The target is an IS3 family transposase from Enterobacteriaceae, or possibly one domain of it. Its site consists of a helical surface near the N-terminus, the end of a later helix, and the adjoining loops.

Target sequence: MKRLNAPDPYQLVKQVILRIYHQHKGRYGYRRIRLACRNEGILLNGKTIRKLMKELGISSLIRRKKYRAYRGEQRRT

The binder is a nanobody of 116 residues, numbered sequentially along its chain.

Starting sequence: EVKLVESGGGLVQPGGSLRLSCAASGSISSFSIMGWYRQTPGKQRDLVADIARGGTTNYGDSVKGRFTISRDNTKNTVYLQMNSLKPEDTAVYYCYGFIQGRGLYWGQGTQVTVSS

A model of the two together, with the target as the first chain:
Amino acid sequence: MKRLNAPDPYQLVKQVILRIYHQHKGRYGYRRIRLACRNEGILLNGKTIRKLMKELGISSLIRRKKYRAYRGEQRRT
Amino acid sequence: EVKLVESGGGLVQPGGSLRLSCAASGSISSFSIMGWYRQTPGKQRDLVADIARGGTTNYGDSVKGRFTISRDNTKNTVYLQMNSLKPEDTAVYYCYGFIQGRGLYWGQGTQVTVSS
């Protein structure tokens, strides 16, 4: 009866991620989810956050704007 | 070594209340998540409730509105206030804590019996 009675550690973290995602109306992508998790004491890298969000079937509802169209592009050094 | 010790279980009548406590020993930063699962004989373990360090809570559907989880991060202690108890709440209640990078820690469980 060893691991059959233990919850999956990722399931616990998935529930926190899901709560954060809905608290922010689905607007948060993995970078913001990661930061919010850190504030809850959950330290995961972005790859893991993206994996868990994919398993939950969630992604940011906000598409990234192209900032070049009207404001000019700031060249990266 | 990290140990989790539950207390507060017992026998209570339907409609009654009970307060569970779970204290962690060990000199670590606070658990990322602390909470409670319960085991009814012949059934799978159910999530009762958990709470993250910043206060985000999660409740099992069958206990929402009746149970309240809280934590004291300075004492590494989690509490479960159980109100409006029903016979189906009868179970062994297991405290658990999640430490990022180390995994899950479990208490030995405390019996809660709701019987008329």
């Amino acid at each position: 009866m060893k691991r059959l009675n233990a919850p999956d550690p990722y399931q616990l973290v998935k529930q926190v991620i899901l709560r954060i995602y809905h608290q922010h109306k689905g607007r948060y992508g993995y970078r913001r989810i990661r930061l919010a998790c850190r504030n809850e004491g959950i330290l995961l890298n972005g790859k893991t956050i993206r994996k868990l969000m994919k398993e939950l079937g969630i992604s940011s509802l906000i598409r990234r704007k192209k900032y070049r169209a009207y404001r000019g592009e700031q060249r990266r050094t | 070594e990290v140990k989790l010790v539950e207390s507060g279980g017992g026998l209570v009548q339907p409609g009654g209340s009970l307060r569970l406590s779970c204290a962690a020993s060990g000199s670590i930063s606070s658990f990322s998540i602390m909470g409670w699962y319960r085991q009814t004989p012949g059934k799978q373990r159910d999530l009762v409730a958990d709470i993250a360090r910043g206060g985000t809570t999660n409740y099992g559907d069958s206990v929402k509105g009746r149970f309240t989880i809280s934590r004291d991060n300075t004492k590494n202690t989690v509490y479960l206030q159980m109100n409006s108890l029903k016979p189906e709440d009868t179970a062994v209640y297991y405290c658990y804590g999640f430490i990022q990078g180390r995994g899950l820690y479990w208490g030995q469980g405390t019996q809660v019996t709701v019987s008329s």

Every structure and binding outcome here comes from computation, and none from measurement. Each trial edits the best design so far, called the incumbent.

The first trial combines D50Y and G54H in CDR2 with Q100N in CDR3. The starting design has no reliable pose, so the old residues have no assignable contacts. Our model suggests that these edits greatly enhance recognition of the target, and all are carried forward. Tyr50 rests on the target's Gln15 and Val16 and hydrogen-bonds to Arg19. His54 lies against the target's Glu40 and bonds to the backbone of Asn39. Asn100 packs against the target's Ile42 and Leu43 and bonds to the backbone of Gly41 and Leu43. The binder thus engages both helix and loop, although no single edit can be credited.

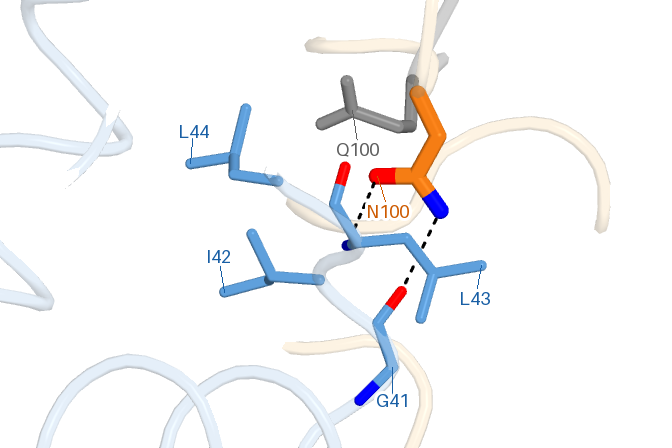
Q100N beside target residues Gly41 to Leu44, with the old side chain gray, the new one orange and the target's residues blue. These views use one predicted model apiece and draw its polar contacts as dashes; the text counts only contacts that most of the models share.

The second trial makes I33V, H54I and N100S. Ile33, in CDR1, touches the target's Leu12, Val13 and Ile42, while His54 and Asn100 hold the contacts just described. Due to these edits, the predicted interaction is undermined, and the incumbent stays. Val33 trades Val13 for Val16, Ile54 cannot bond to Asn39, and Ser100 keeps only Leu43. The binder's Ser32 gains a bond to the Gly41 backbone, but its Tyr96 leaves the target's Pro7 and Leu12. Lost hydrogen bonds and thinner packing may both contribute.

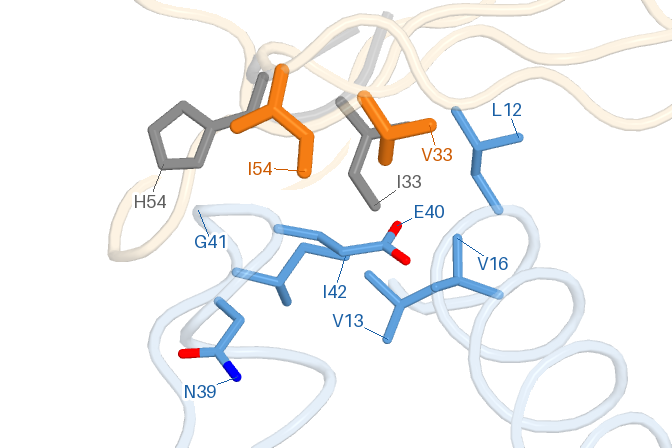
I33V and H54I with target Leu12, Val13, Val16 and Asn39 to Ile42.

Next, F98L replaces a CDR3 ring that lies against the target's Tyr10 and Val13. With this edit, the binder is predicted to bind far less tightly, and it has no dependable pose. Leucine is also hydrophobic, so the broad, flat face of phenylalanine probably matters.

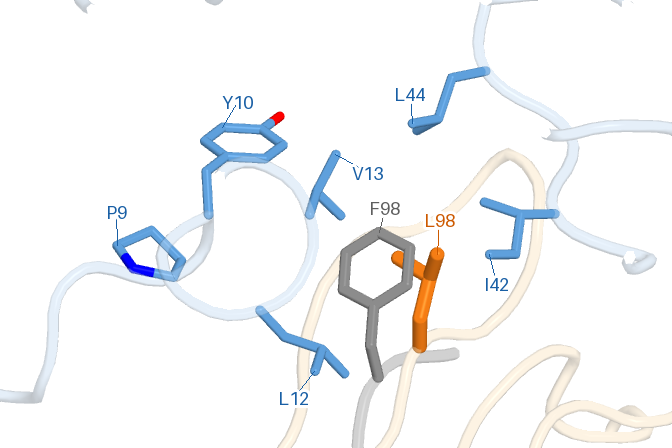
F98L with nearby target residues, including Tyr10 and Val13.

S32T, R53Y and T56F are tried together. Ser32 touches the target's Ile42, Arg53 bonds to the backbone of Gly41, and Thr56 meets Glu40. Under this variant, interaction with the target is expected to be strongly disfavoured. No credible pose emerges. Added branching and aromatic bulk may crowd this turn of the target, but the edits cannot be separated.

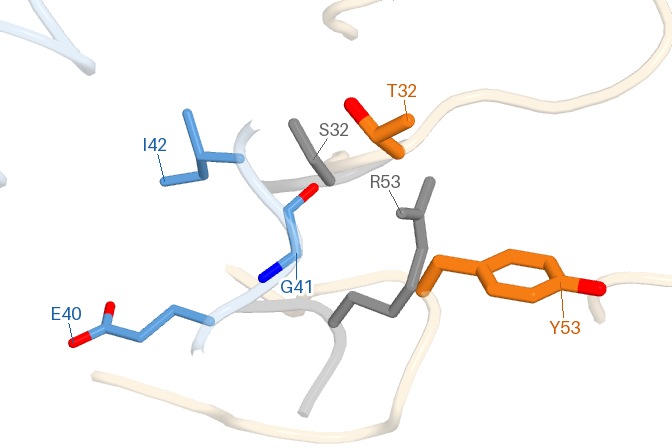
S32T and R53Y beside target Glu40, Gly41 and Ile42.

T56H alone then changes the CDR2 threonine lying against the target's Glu40. The computed outcome is a binder likely to be far looser than the incumbent, with no settled pose. Both rings tried here appear in unfavourable variants, which suggests limited room.

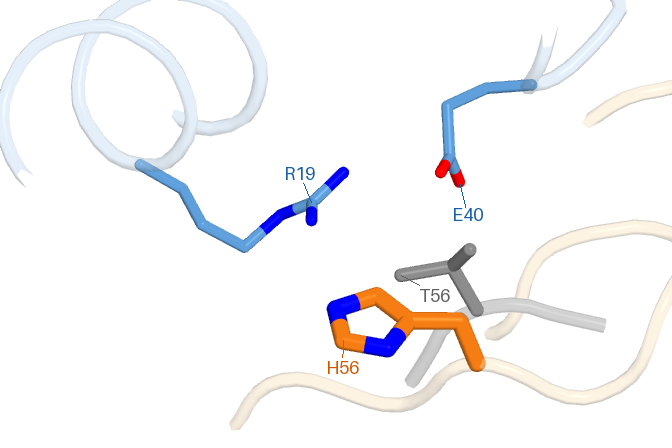
T56H with target Arg19 and Glu40.

Y96A removes a ring at the base of CDR3 that contacts the target's Pro7 and Leu12. Our model suggests that it enhances recognition, and the variant becomes the incumbent. Ala96 only grazes Leu12. The binder's Trp106 shifts from the target's Pro7 to Gln11, and its Ile33 loses Val13. Removing bulk may let the surfaces settle together more comfortably: a residue that makes contacts is not necessarily helping.

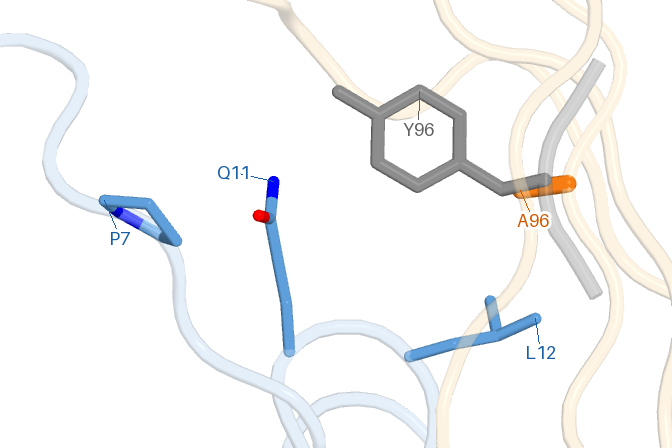
Y96A with target Pro7, Gln11 and Leu12.

R53Q shortens and neutralises the CDR2 arginine that bonds to the backbone of the target's Gly41. The modelled interaction is essentially undisturbed, so the incumbent is kept. Gln53 merely brushes Glu40 and Gly41, implying that neither the bond nor the positive charge contributes much.

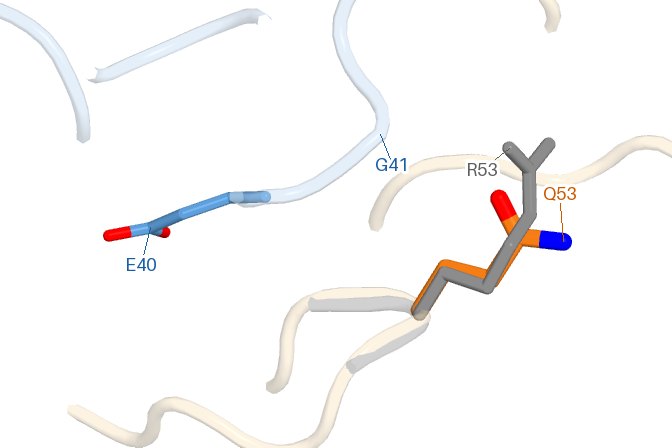
R53Q beside target Glu40 and Gly41.

L104Y alters the CDR3 leucine resting on the target's Pro9 and Leu12. With tyrosine there, the binder appears in the model to bind far less tightly. Tyr104 keeps the same partners, while the binder's Phe98 gains the target's Leu44 and its Ile33 loses Val16. The larger ring may nudge the binder out of register, though these modest changes hardly explain so large a drop.

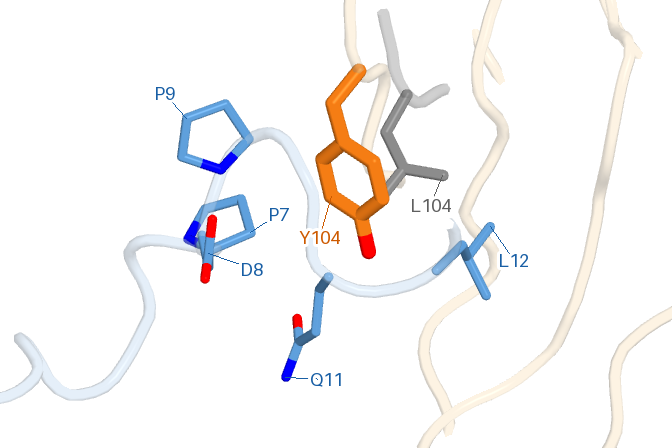
L104Y with nearby target residues, including Pro9 and Leu12.

I33D changes the CDR1 isoleucine now nestled among the target's Leu12, Val16 and Ile42. Under this variant, interaction is predicted to be heavily disfavoured, and no reliable pose remains. A carboxylate among these hydrocarbon side chains would probably give up its water without finding a polar partner.

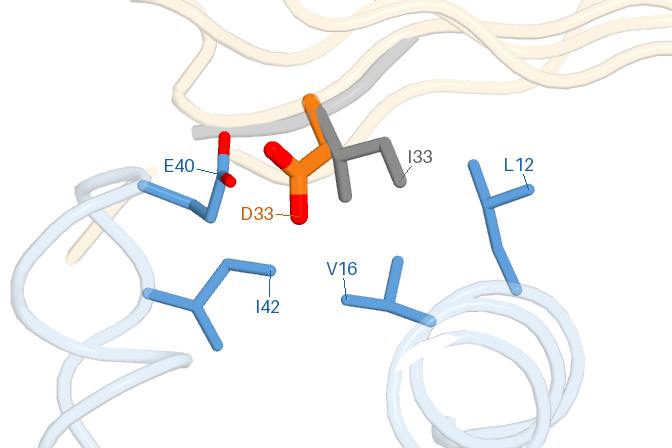
I33D laid onto the earlier design's pose, with target Leu12, Val16, Glu40 and Ile42.

The tenth trial joins I33E, Y50L and L104W. Ile33 and Leu104 flank the target's Leu12, while Tyr50 spans Gln15, Val16 and Arg19. Computation points to a binder far looser than the incumbent, and it cannot be placed with confidence. The acid at 33 and the ring at 104 echo earlier liabilities, so little can be concluded about Leu50 itself.

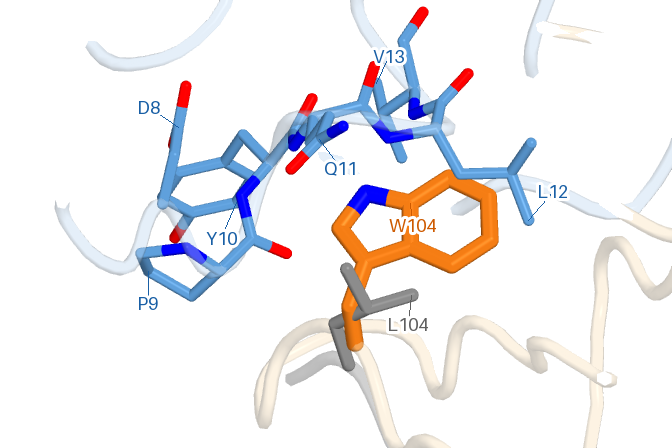
L104W laid onto the earlier design's pose, with target residues Asp8 to Val13.

Y50F removes the hydroxyl from the tyrosine that covers the target's Gln15 and Val16 and bonds to Arg19. Our model suggests that recognition is hardly affected, and tyrosine stays. Phe50 packs against Gln15, Val16 and Arg19 without the hydrogen bond, so the ring seems to do most of the work.

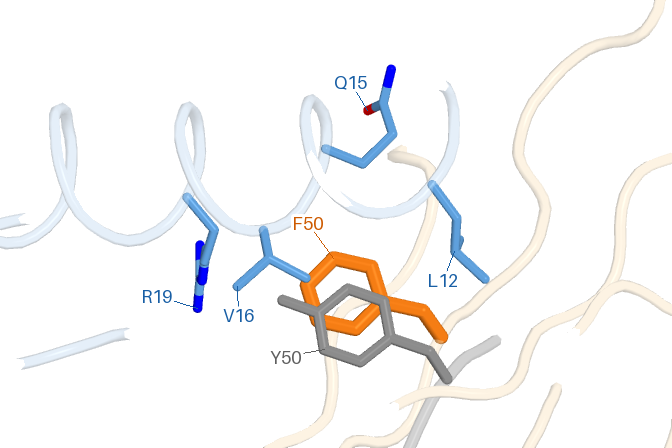
Y50F with target Leu12, Gln15, Val16 and Arg19.

Y50R replaces the same ring, over the same target residues, with a flexible cation. Due to this edit, the computed interaction is severely undermined, and the pose becomes indeterminate. Arginine probably covers Val16 poorly, and it may also repel Arg19.

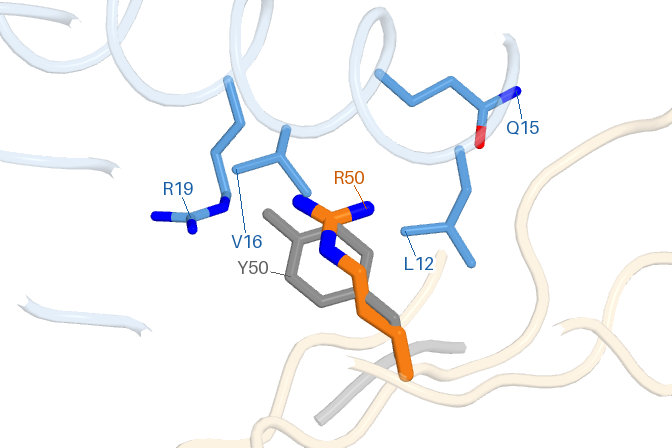
Y50R with target Leu12, Gln15, Val16 and Arg19.

N58F changes a CDR2 asparagine that leans on the target's Arg19. With it, the binder is expected to bind about as tightly, and the edit is not adopted. Phe58 also touches only Arg19, so the extra surface apparently finds little to bury.

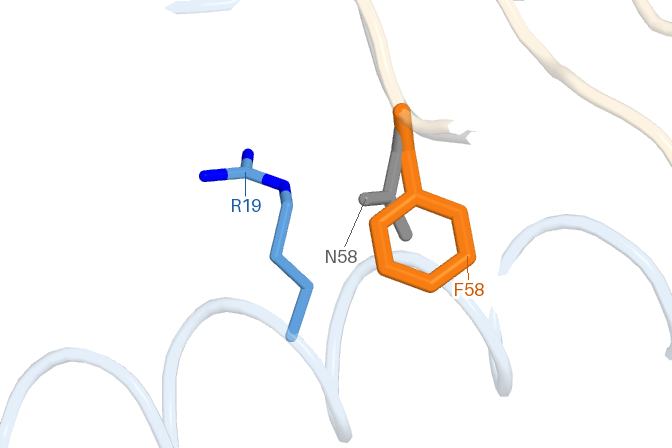
N58F beside target Arg19.

G35M adds a side chain where a CDR1 glycine scarcely reaches the target's Leu12. Under this variant, the modelled interaction is strongly disfavoured. Met35 contacts Leu12 and Gln15, and the binder's Tyr50 adds packing against Arg19, but its Trp106 loses Gln11. Methionine may act as a wedge in a space that the target's helix needs.

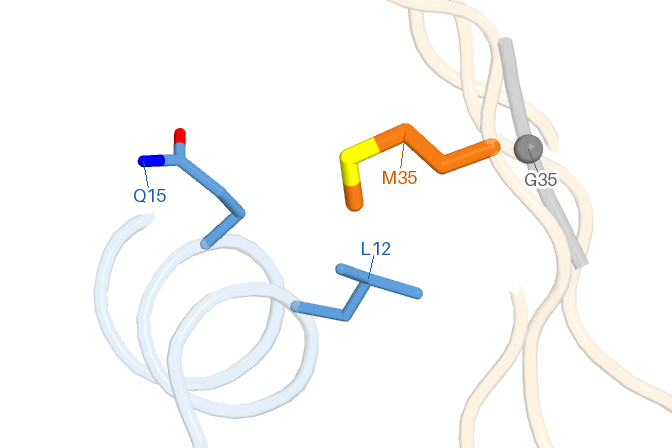
G35M with target Leu12 and Gln15.

Y50R returns alongside N58T and N100L. Tyr50 and Asn58 meet the target's helix around Arg19, and Asn100 bonds to the backbone of Gly41 and Leu43. The prediction is a binder far looser than the incumbent, with no trustworthy pose. Leucine cannot make asparagine's side-chain hydrogen bonds, but Y50R alone already gives such a result, leaving the other edits unjudged.

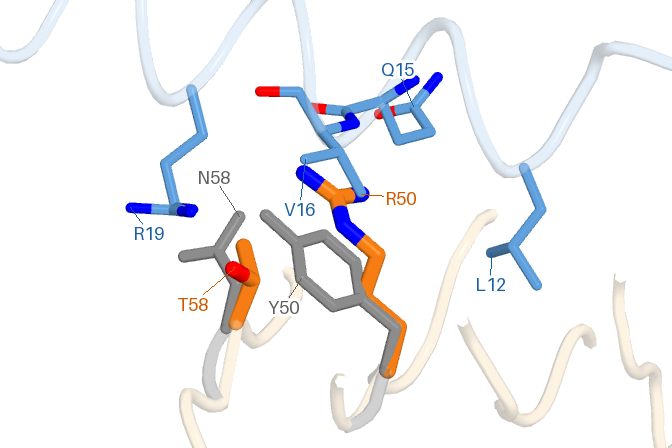
Y50R and N58T laid onto the earlier design's pose, with target Leu12, Gln15, Val16 and Arg19.

A52M lengthens a CDR2 alanine that touches the target's Glu40. Our model suggests that it enhances recognition, and it joins the incumbent. Met52 keeps Glu40 and reaches Val16 and Ile42, while the binder's Ile33 regains Val13. The binder's Ser32 leaves Ile42, His54 loses its bond to Asn39, and Thr56 leaves Glu40. Filling out the hydrophobic centre evidently outweighs these losses at the rim.

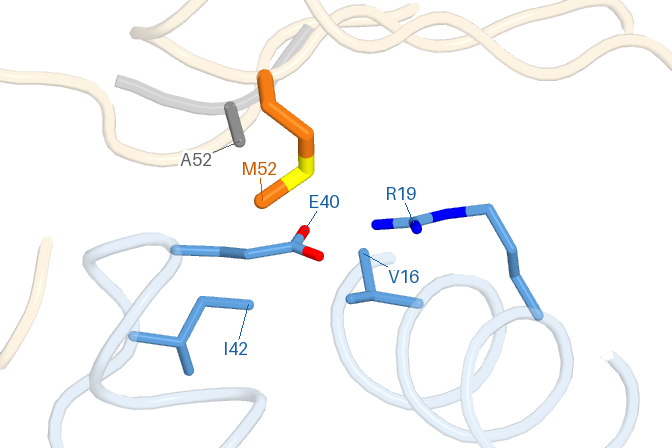
A52M with target Val16, Arg19, Glu40 and Ile42.

N58R puts a positive charge in place of the asparagine against the target's Arg19. The predicted interaction is largely undisturbed, and asparagine is retained. Arg58 packs against Arg19 despite their like charges, perhaps because water screens them at this edge.

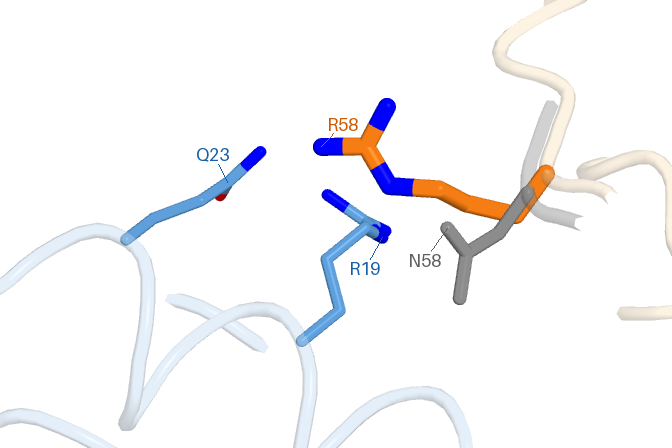
N58R with target Arg19 and Gln23.

F98P replaces the phenylalanine lying on the target's Tyr10 and Val13. With proline, the binder is predicted to bind far less tightly, and no convincing pose is found. As with leucine, the aromatic face is gone, and proline may also distort the CDR3 backbone.

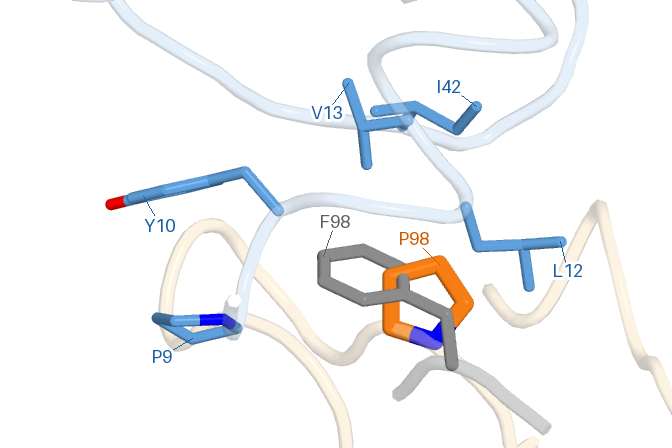
F98P with target Pro9, Tyr10, Leu12, Val13 and Ile42.

The best design carries D50Y, A52M, G54H, Y96A and Q100N. Its modelled interface is confident, and it is predicted to bind far better than the start.

Final sequence: EVKLVESGGGLVQPGGSLRLSCAASGSISSFSIMGWYRQTPGKQRDLVAYIMRHGTTNYGDSVKGRFTISRDNTKNTVYLQMNSLKPEDTAVYYCAGFINGRGLYWGQGTQVTVSS

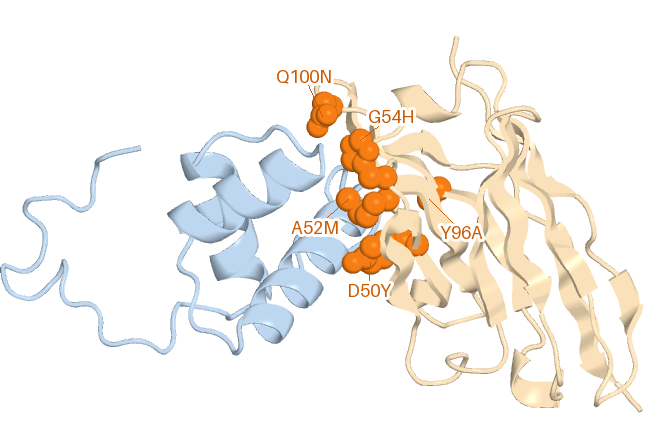
The final complex, with the target pale blue, the binder pale orange and side chains that differ from the start as orange spheres.

Against this target, the predictions favour hydrophobic cover for its Leu12, Val13, Val16 and Ile42, supplied by the binder's Ile33 and Met52. They favour aromatic rings on either side, with Phe98 against the target's Tyr10 and Val13, and tyrosine or phenylalanine at 50 across Gln15, Val16 and Arg19. The binder's Leu104 suits the target's Pro9 and Leu12, and its Asn100 bonds to the backbone of Gly41 and Leu43, although that residue's contribution is never isolated. Framework residues complete the surface, with Tyr37 on the target's Gln11 and Leu12, Leu47 on Gln15, and Trp106 on Gln11.

Binder positions 35 and 96 do best when small, while 53 and 58 tolerate some change. The predictions argue against an acid at 33, arginine at 50, loss of the ring at 98, and rings at 56 or 104. Added bulk is favoured where it reaches the target's hydrophobic patch without displacing the contacts that hold the pose.